The target is a small peptidoglycan-associated lipoprotein from Salipaludibacillus, or possibly one domain of it: MSRMLLIIFMSSCFYLTSCGSQAIVSNYPFLDTDGEEDTAVTILFSDDHDYSTENNYYDALIDVQQKHPNKLSNVNIVSQTDTELVQFYEIEQFPTLLLVDDLEVMLRIEGEKDVTSIYSKLDSTVKKQQERSS

The starting binder is an antibody Fv, made of a heavy-chain and a light-chain variable domain: VH: QVQLQQSGGGSVKPGGSLKLSCSASGFNVENYTMSWVRQTPEKRLEWVASMFPDGDAFYPDTVKGRFTISRDTVKNIVYLQMSSLRSEDTAMYYCVRFAFNEVYWGQGTTVTVSS VL: DVLLTQTPLSLPVSLGEQASISCRSSQSLEHSDGFTLLEWYLQKPGQSPKLLIYKVSDLASGVPDRFSGSGSGTDFTLKISRVEAEDLGIYYCFQLLYFPQTFGGGTKLEIK

Here is the predicted structure of the unmutated complex.
Amino acid sequence: MSRMLLIIFMSSCFYLTSCGSQAIVSNYPFLDTDGEEDTAVTILFSDDHDYSTENNYYDALIDVQQKHPNKLSNVNIVSQTDTELVQFYEIEQFPTLLLVDDLEVMLRIEGEKDVTSIYSKLDSTVKKQQERSS
Amino acid sequence: QVQLQQSGGGSVKPGGSLKLSCSASGFNVENYTMSWVRQTPEKRLEWVASMFPDGDAFYPDTVKGRFTISRDTVKNIVYLQMSSLRSEDTAMYYCVRFAFNEVYWGQGTTVTVSS
Amino acid sequence: DVLLTQTPLSLPVSLGEQASISCRSSQSLEHSDGFTLLEWYLQKPGQSPKLLIYKVSDLASGVPDRFSGSGSGTDFTLKISRVEAEDLGIYYCFQLLYFPQTFGGGTKLEIK
Repeated sequence: MSRMLLIIFMSSCFYLTSCGSQAIVSNYPFLDTDGEEDTAVTILFSDDHDYSTENNYYDALIDVQQKHPNKLSNVNIVSQTDTELVQFYEIEQFPTLLLVDDLEVMLRIEGEKDVTSIYSKLDSTVKKQQERSS
Repeated sequence: QVQLQQSGGGSVKPGGSLKLSCSASGFNVENYTMSWVRQTPEKRLEWVASMFPDGDAFYPDTVKGRFTISRDTVKNIVYLQMSSLRSEDTAMYYCVRFAFNEVYWGQGTTVTVSS
Repeated sequence: DVLLTQTPLSLPVSLGEQASISCRSSQSLEHSDGFTLLEWYLQKPGQSPKLLIYKVSDLASGVPDRFSGSGSGTDFTLKISRVEAEDLGIYYCFQLLYFPQTFGGGTKLEIK
């Protein structure tokens, strides 16, 4: 009895996990990358009180987008007040930049960084994504 | 107080070479994409070179193979080496720091290519 | 290459009147829910170009609010609500989404 019930519950957990993923994509459609298999979703978690700490992130993102066209989505800016997405990705600092693929975090850069540091991490991550897809 | 101070222009015959310099102050040139933009006598603006923070360089087809952007991170200088110059390369050349919401231009350096 | 076509090429105006300058792109510059990397520059006589507007509609630091930018996709507009003498010069649109980055052909704003 218990082993048969465990198999049934494991199957139900699989379906519930899929439903949970569908719910977050329903609230945040930019997470849905159907048909753009080589495009990472780019998210910048922003502090509405101080945008000046984010400029280096924008500079690096522009540079990477020029070097690797169509490999990053346009930047999706998410306020620190968006508690659902902040909690979903466990954001603890602002700014935080994420690259995600199928809801999974491929890159996380936290806090105030220089352009070179952000650029190097973004560039490296995009190159790895391209190799995996090839 | 970001400043870009340019030098190295002049007159040269077709097929000649020139090296332009752009001395930066108020920031480190390796921390930003540095670019060269030229303005023709007809006042058309054309991008001609960029160097990313990692040192990778990019050019339009019109100058690729003839122009080379480089930098000296100790002296904080960006260069444009121009070779195989043509009459259509005659322009005012600007050193530019493009950034998300702040852009700085040098004062411009004239290059004249004529017989 | 992305071609930016500006109209008009010359825009005579009286001081205090509105001015409107169009920039049309040969390709869409829009990515949904993100940056459209289109900028506007002013070059006054004898000076280097200066950034007026970035990201289609955001004013650069120190730019008066009589300037505004709008548009999407392939069609973009710069407006000056009341032209002042300091606004005279050549206006350029610029895209930096695709290599090669390209400028529009320029619009000379001049006194009627």

Residues are numbered sequentially along each chain, not by an antibody convention. The structures and outcomes described here all come from computation, and none has been measured.

The site centers on a target helix bearing Y58, D59, I62, D63, Q65, Q66 and K67. On one side lies a second helical segment with V115, T116, Y119 and D123. On the other, the loop residues N74 and V75 lead into a strand containing I77. The heavy chain spans the two helices, with its D54 and D56 forming salt bridges to target K67 and its T33 hydrogen-bonding to target D63. The light chain covers the central helix and the loop. Each round alters the baseline, which is the best design so far, beginning with the starting Fv.

## Round 1: light-chain S32L

S32, in CDR-L1, only grazes target N74. Replacing it with leucine is predicted to be harmless but no help, so the baseline stands. The leucine packs against N74, and its backbone forms a hydrogen bond to that residue. A hydrophobic side chain probably gains little by resting on a polar loop residue.

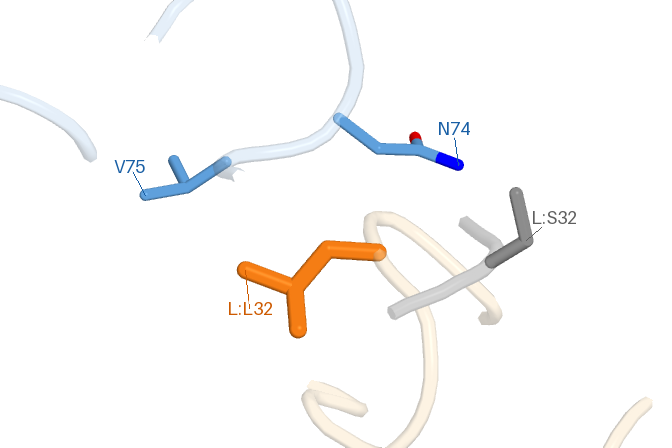
Light-chain S32L beside target N74 and V75, with the old binder laid onto the new pose, the old side chain in gray, the new one in orange and target residues in blue. Only one of the repeated predictions is pictured each time, with dashes for its possible hydrogen bonds; the discussion ignores those that don't recur across predictions.

## Round 2: heavy-chain E30D + light-chain H31V

Heavy-chain E30, in CDR-H1, hydrogen-bonds through its backbone to target T116, while light-chain H31, in CDR-L1, packs against target N74. With both replaced, predicted binding is about the same, and neither substitution is kept.

The aspartate has only a glancing contact with T116. The valine still rests on N74, and light-chain S32 gains a hydrogen bond to the backbone of target V75. A small loss and a small gain may cancel, or neither may matter much.

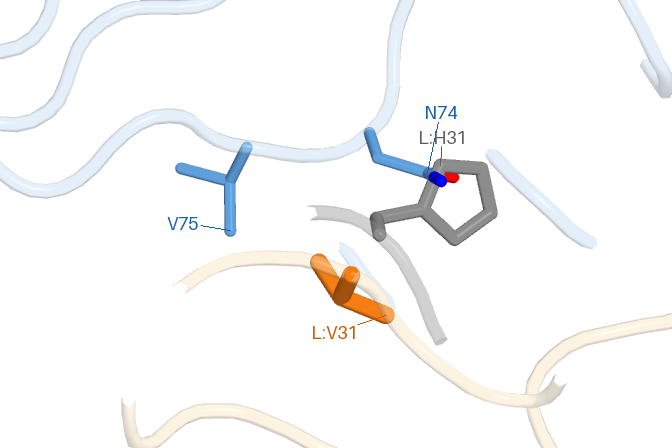
Light-chain H31V near target N74 and V75, with the old binder laid onto the new pose.

## Round 3: light-chain L97Q

L97, in CDR-L3, lies against target Q65. A glutamine here is expected to bind about as well and is not adopted. It trades the Q65 packing for a hydrogen bond to target N74, while heavy-chain E30 loses its backbone bond to target T116. With polar target residues around it, this position seems to accept either a hydrophobic or a polar side chain.

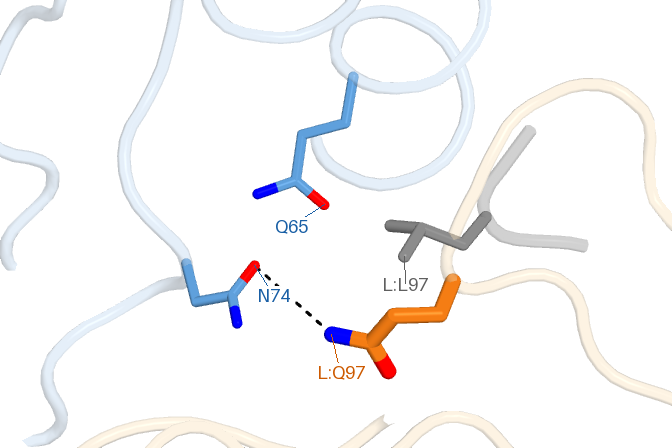
Light-chain L97Q with target Q65 and N74.

## Round 4: heavy-chain F52Y

F52, in CDR-H2, packs against target D63, K67 and Y119, bridging the two helices. Tyrosine adds just a hydroxyl group to this ring. The variant is expected to be a weaker binder, and phenylalanine stays.

The tyrosine retains D63 and Y119 and forms a hydrogen bond to target Q66. However, it no longer packs against K67, and light-chain F99 loses its packing on Q66. Accommodating the hydroxyl probably disturbs the local fit, at a cost that the new bond does not repay.

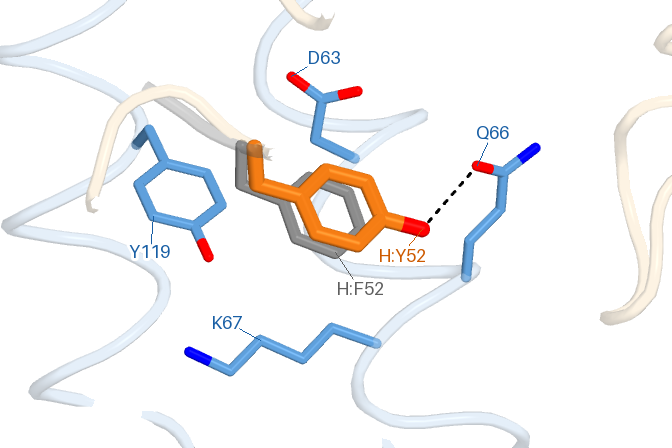
Heavy-chain F52Y among target D63, Q66, K67 and Y119.

## Round 5: light-chain L96S

The backbone of L96, in CDR-L3, forms a hydrogen bond to target Q66. Shrinking the residue to serine is predicted to be harmless, with no gain to carry forward. The same bond persists. A main-chain contact can survive a change of side chain, which likely explains the tolerance.

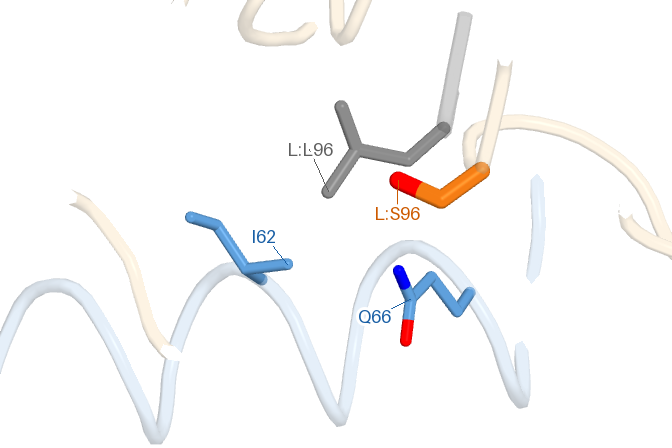
Light-chain L96S near target I62 and Q66.

## Round 6: heavy-chain F100V

F100, in CDR-H3, packs against target Y58 and I62 and makes a backbone hydrogen bond to target D59. Valine in its place is predicted to be harmful, and the baseline is unchanged.

The backbone bond and the Y58 contact remain, but the I62 contact is lost. Light-chain H31 gains packing and a hydrogen bond at target V75, apparently without making up the difference. Although valine is hydrophobic, it is probably too short to cover this face of the helix as a ring does.

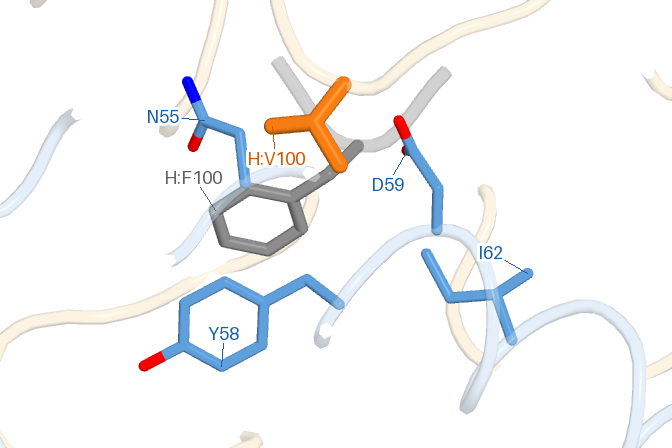
Heavy-chain F100V with target N55, Y58, D59 and I62.

## Round 7: heavy-chain V103A

V103, also in CDR-H3, has no consistent contact with the target. Trimming it to alanine is predicted to be helpful, and this variant becomes the baseline.

The alanine makes no consistent contact either, and light-chain F35 loses its packing on target V75, so the contacts do not explain the gain. An indirect effect on how CDR-H3 sits is possible.

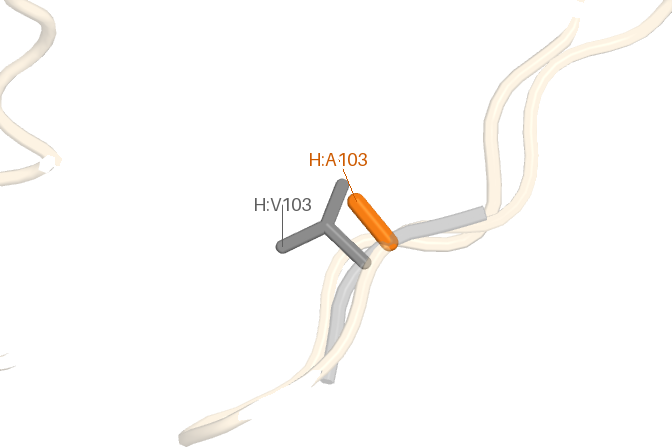
Heavy-chain V103A, with no target residue close enough to be drawn.

## Round 8: light-chain F99L

F99, in CDR-L3, packs against target Q66. With leucine here, the Fv is expected to be a stronger binder, so F99L joins V103A in the baseline.

The leucine keeps the Q66 contact, and heavy-chain F52 now packs against Q66 too. In CDR-L1, H31 shifts from target N74 to Q65, and S32 comes to rest on target V75. The smaller side chain may let the neighboring loops settle more closely around the helix.

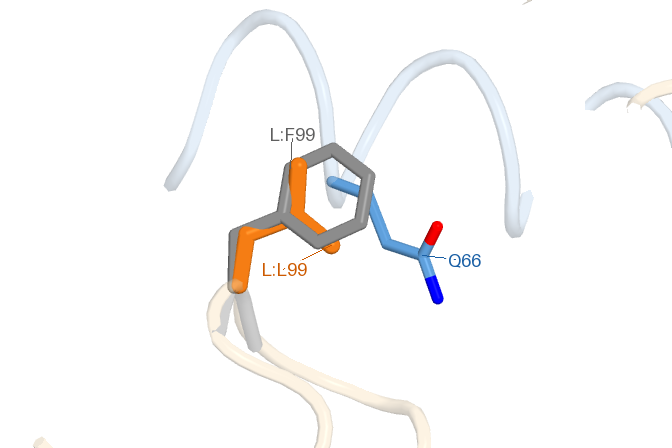
Light-chain F99L beside target Q66.

## Round 9: heavy-chain P53E

P53, in CDR-H2, sits against target T116 and Y119 in the baseline. Glutamate at this position is predicted to be very harmful and is discarded.

The variant cannot be placed reliably on the target, so its contacts are unknown. Proline restricts the backbone and may hold the loop in its binding shape. Glutamate would remove that restraint and add negative charge beside heavy-chain D54, which is already close to target D123. Either effect could contribute.

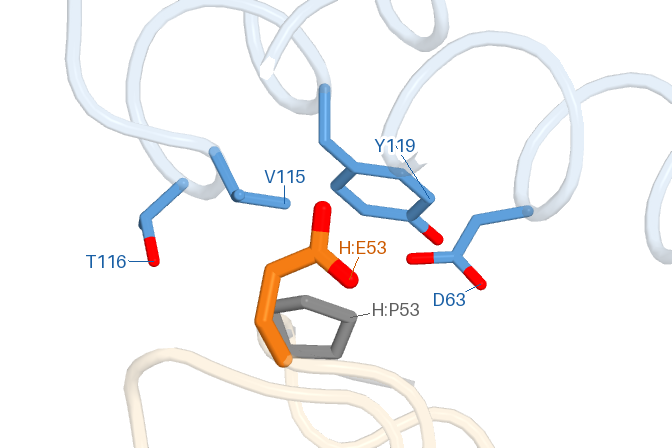
Heavy-chain P53E near target D63, V115, T116 and Y119, with the variant laid onto the earlier design's pose.

## Round 10: heavy-chain F58M

F58, on the flank of CDR-H2, packs against target K67. Methionine leaves predicted binding essentially unchanged and is not retained.

It packs against K67 as well, suggesting that a flexible nonpolar chain can cover the lysine's hydrocarbon stem about as well as a ring. In the light chain, F35 regains target V75, while H31 loses its packing on target Q65 and V75, and S32 its packing on V75.

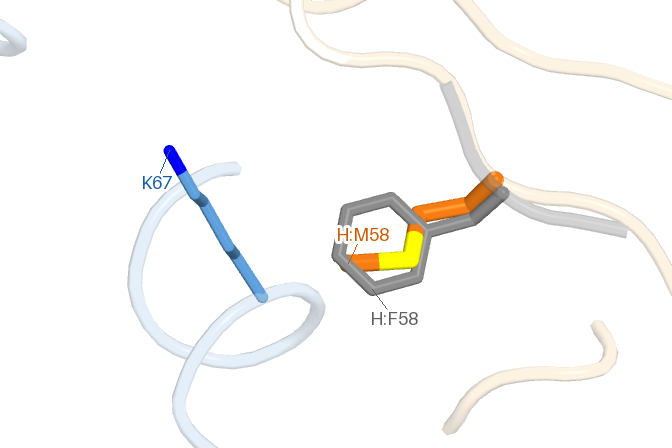
Heavy-chain F58M beside target K67.

## Round 11: light-chain H31F + Y98T

In the baseline, H31 packs against target Q65 and V75 and shares a backbone-to-backbone hydrogen bond with V75. Y98, in CDR-L3, rests on target P69. Together the substitutions are predicted to be helpful, and both enter the baseline.

F31 keeps the histidine's contacts and also reaches target Y58, L61 and I62, while light-chain S32 gains packing on target I77. T98 only brushes target Q66. Some packing is lost, between heavy-chain Y32 and target V115, heavy-chain F52 and target Q66, and light-chain L96 and target I62.

A nonpolar ring plausibly suits the largely hydrophobic patch between helix and loop better than histidine does. Because the two substitutions arrive together, however, the gain cannot be assigned to either alone.

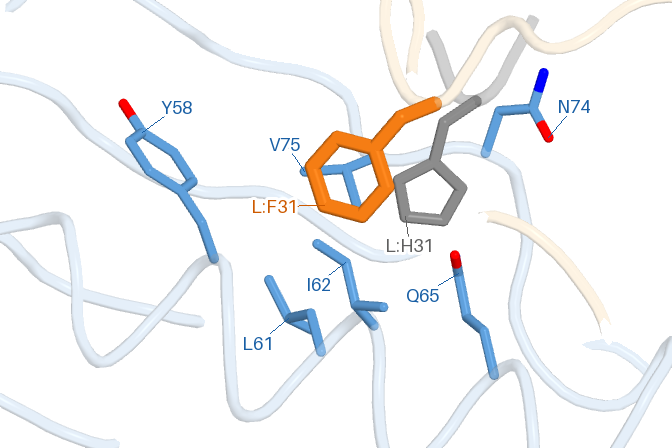
Light-chain H31F with target Y58, L61, I62, Q65, N74 and V75.

## Round 12: heavy-chain N31S

N31, in CDR-H1, hydrogen-bonds through its backbone to target T116. The change to serine is predicted to be harmless, though it offers no improvement and is left out. The serine lacks that bond and only skims target V115 and T116, so the bond probably contributes little.

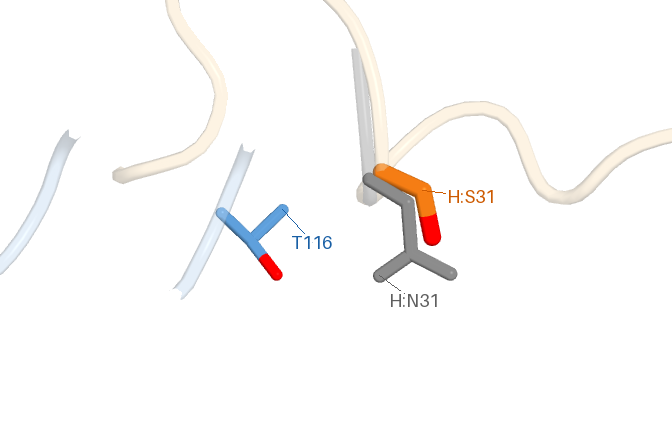
Heavy-chain N31S beside target T116.

## Round 13: heavy-chain E30R

By now E30 makes only marginal contact with target T116. Arginine reverses its charge, yet the variant is expected to be neither a stronger nor a weaker binder, and the baseline holds. The arginine is just as loosely engaged with T116. This side chain probably faces solvent, where its charge matters little.

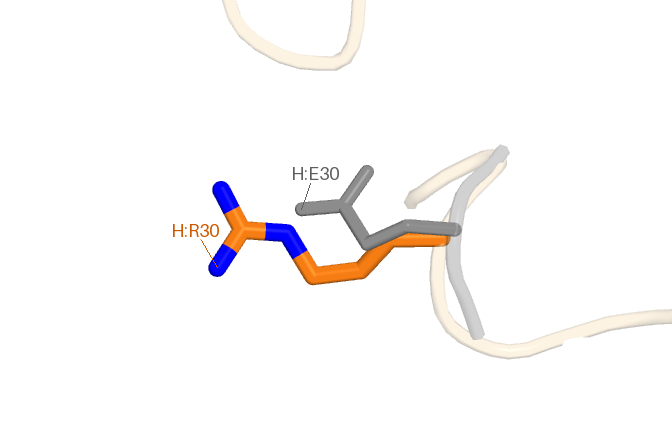
Heavy-chain E30R, with no target residue close enough to be drawn.

## Round 14: heavy-chain N31L + light-chain F31T

Heavy-chain N31 has its backbone bond to target T116. Light-chain F31 packs against target Y58, L61, I62, Q65 and V75, and bonds to the V75 backbone. Replacing both gives what is expected to be a weaker binder, and neither substitution is kept.

The leucine preserves the T116 bond, but the threonine gives up the ring's contacts and rests on target N74 instead. Light-chain S32 loses its packing on target V75 and I77, and heavy-chain F100 shifts from target N55 to I62. Vacating the hydrophobic patch is the likelier cause, although a cost from N31L cannot be excluded.

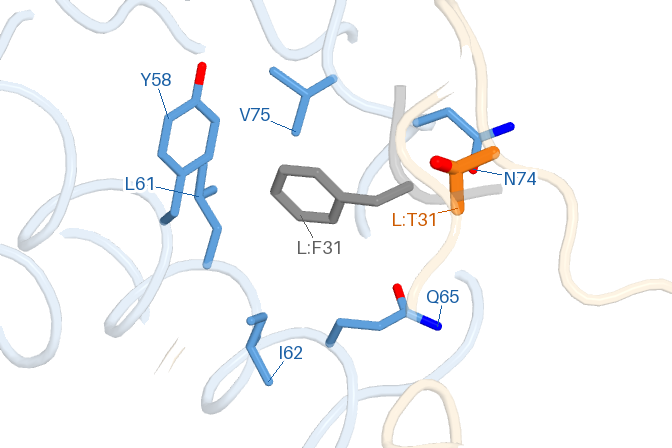
Light-chain F31T with target Y58, L61, I62, Q65, N74 and V75.

## The resulting design

The best design is the baseline from round 11, carrying heavy-chain V103A and light-chain H31F + Y98T + F99L: VH: QVQLQQSGGGSVKPGGSLKLSCSASGFNVENYTMSWVRQTPEKRLEWVASMFPDGDAFYPDTVKGRFTISRDTVKNIVYLQMSSLRSEDTAMYYCVRFAFNEAYWGQGTTVTVSS VL: DVLLTQTPLSLPVSLGEQASISCRSSQSLEFSDGFTLLEWYLQKPGQSPKLLIYKVSDLASGVPDRFSGSGSGTDFTLKISRVEAEDLGIYYCFQLLTLPQTFGGGTKLEIK

Its interface is modelled with confidence, and it is expected to be a much stronger binder than the starting Fv.

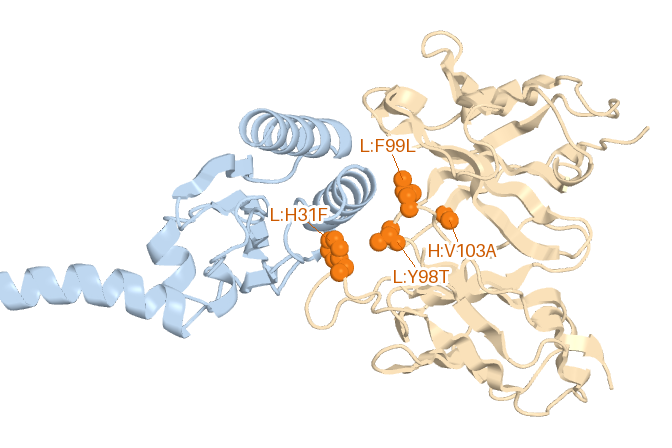
The whole final complex, with the target in pale blue, the binder in pale orange and the side chains that differ from the start as orange spheres.

## What the target wants

The predictions favor close nonpolar packing along the central helix. Heavy-chain position 52 suits phenylalanine against target D63, K67 and Y119, with proline at 53 beside it. Heavy-chain position 100 suits a large ring against target Y58. At light-chain position 31, the favored designs place phenylalanine on the patch formed by target Y58, L61, I62 and V75, though this substitution is never tested alone. Smaller residues are preferred at light-chain 99, where leucine meets target Q66, and at heavy-chain 103, where alanine helps for reasons that remain unclear.

Polar contacts frame this packing. Heavy-chain D54 and D56 pair with target K67, D56 also reaches target K127, and T33 bonds to target D63, but no round varies these residues. Heavy-chain positions 30, 31 and 58 and light-chain positions 32, 96 and 97 each tolerate a substitution without a predicted gain.

The predictions argue against tyrosine at heavy-chain 52, valine at heavy-chain 100, probably a small polar residue at light-chain 31, and above all glutamate in place of heavy-chain P53.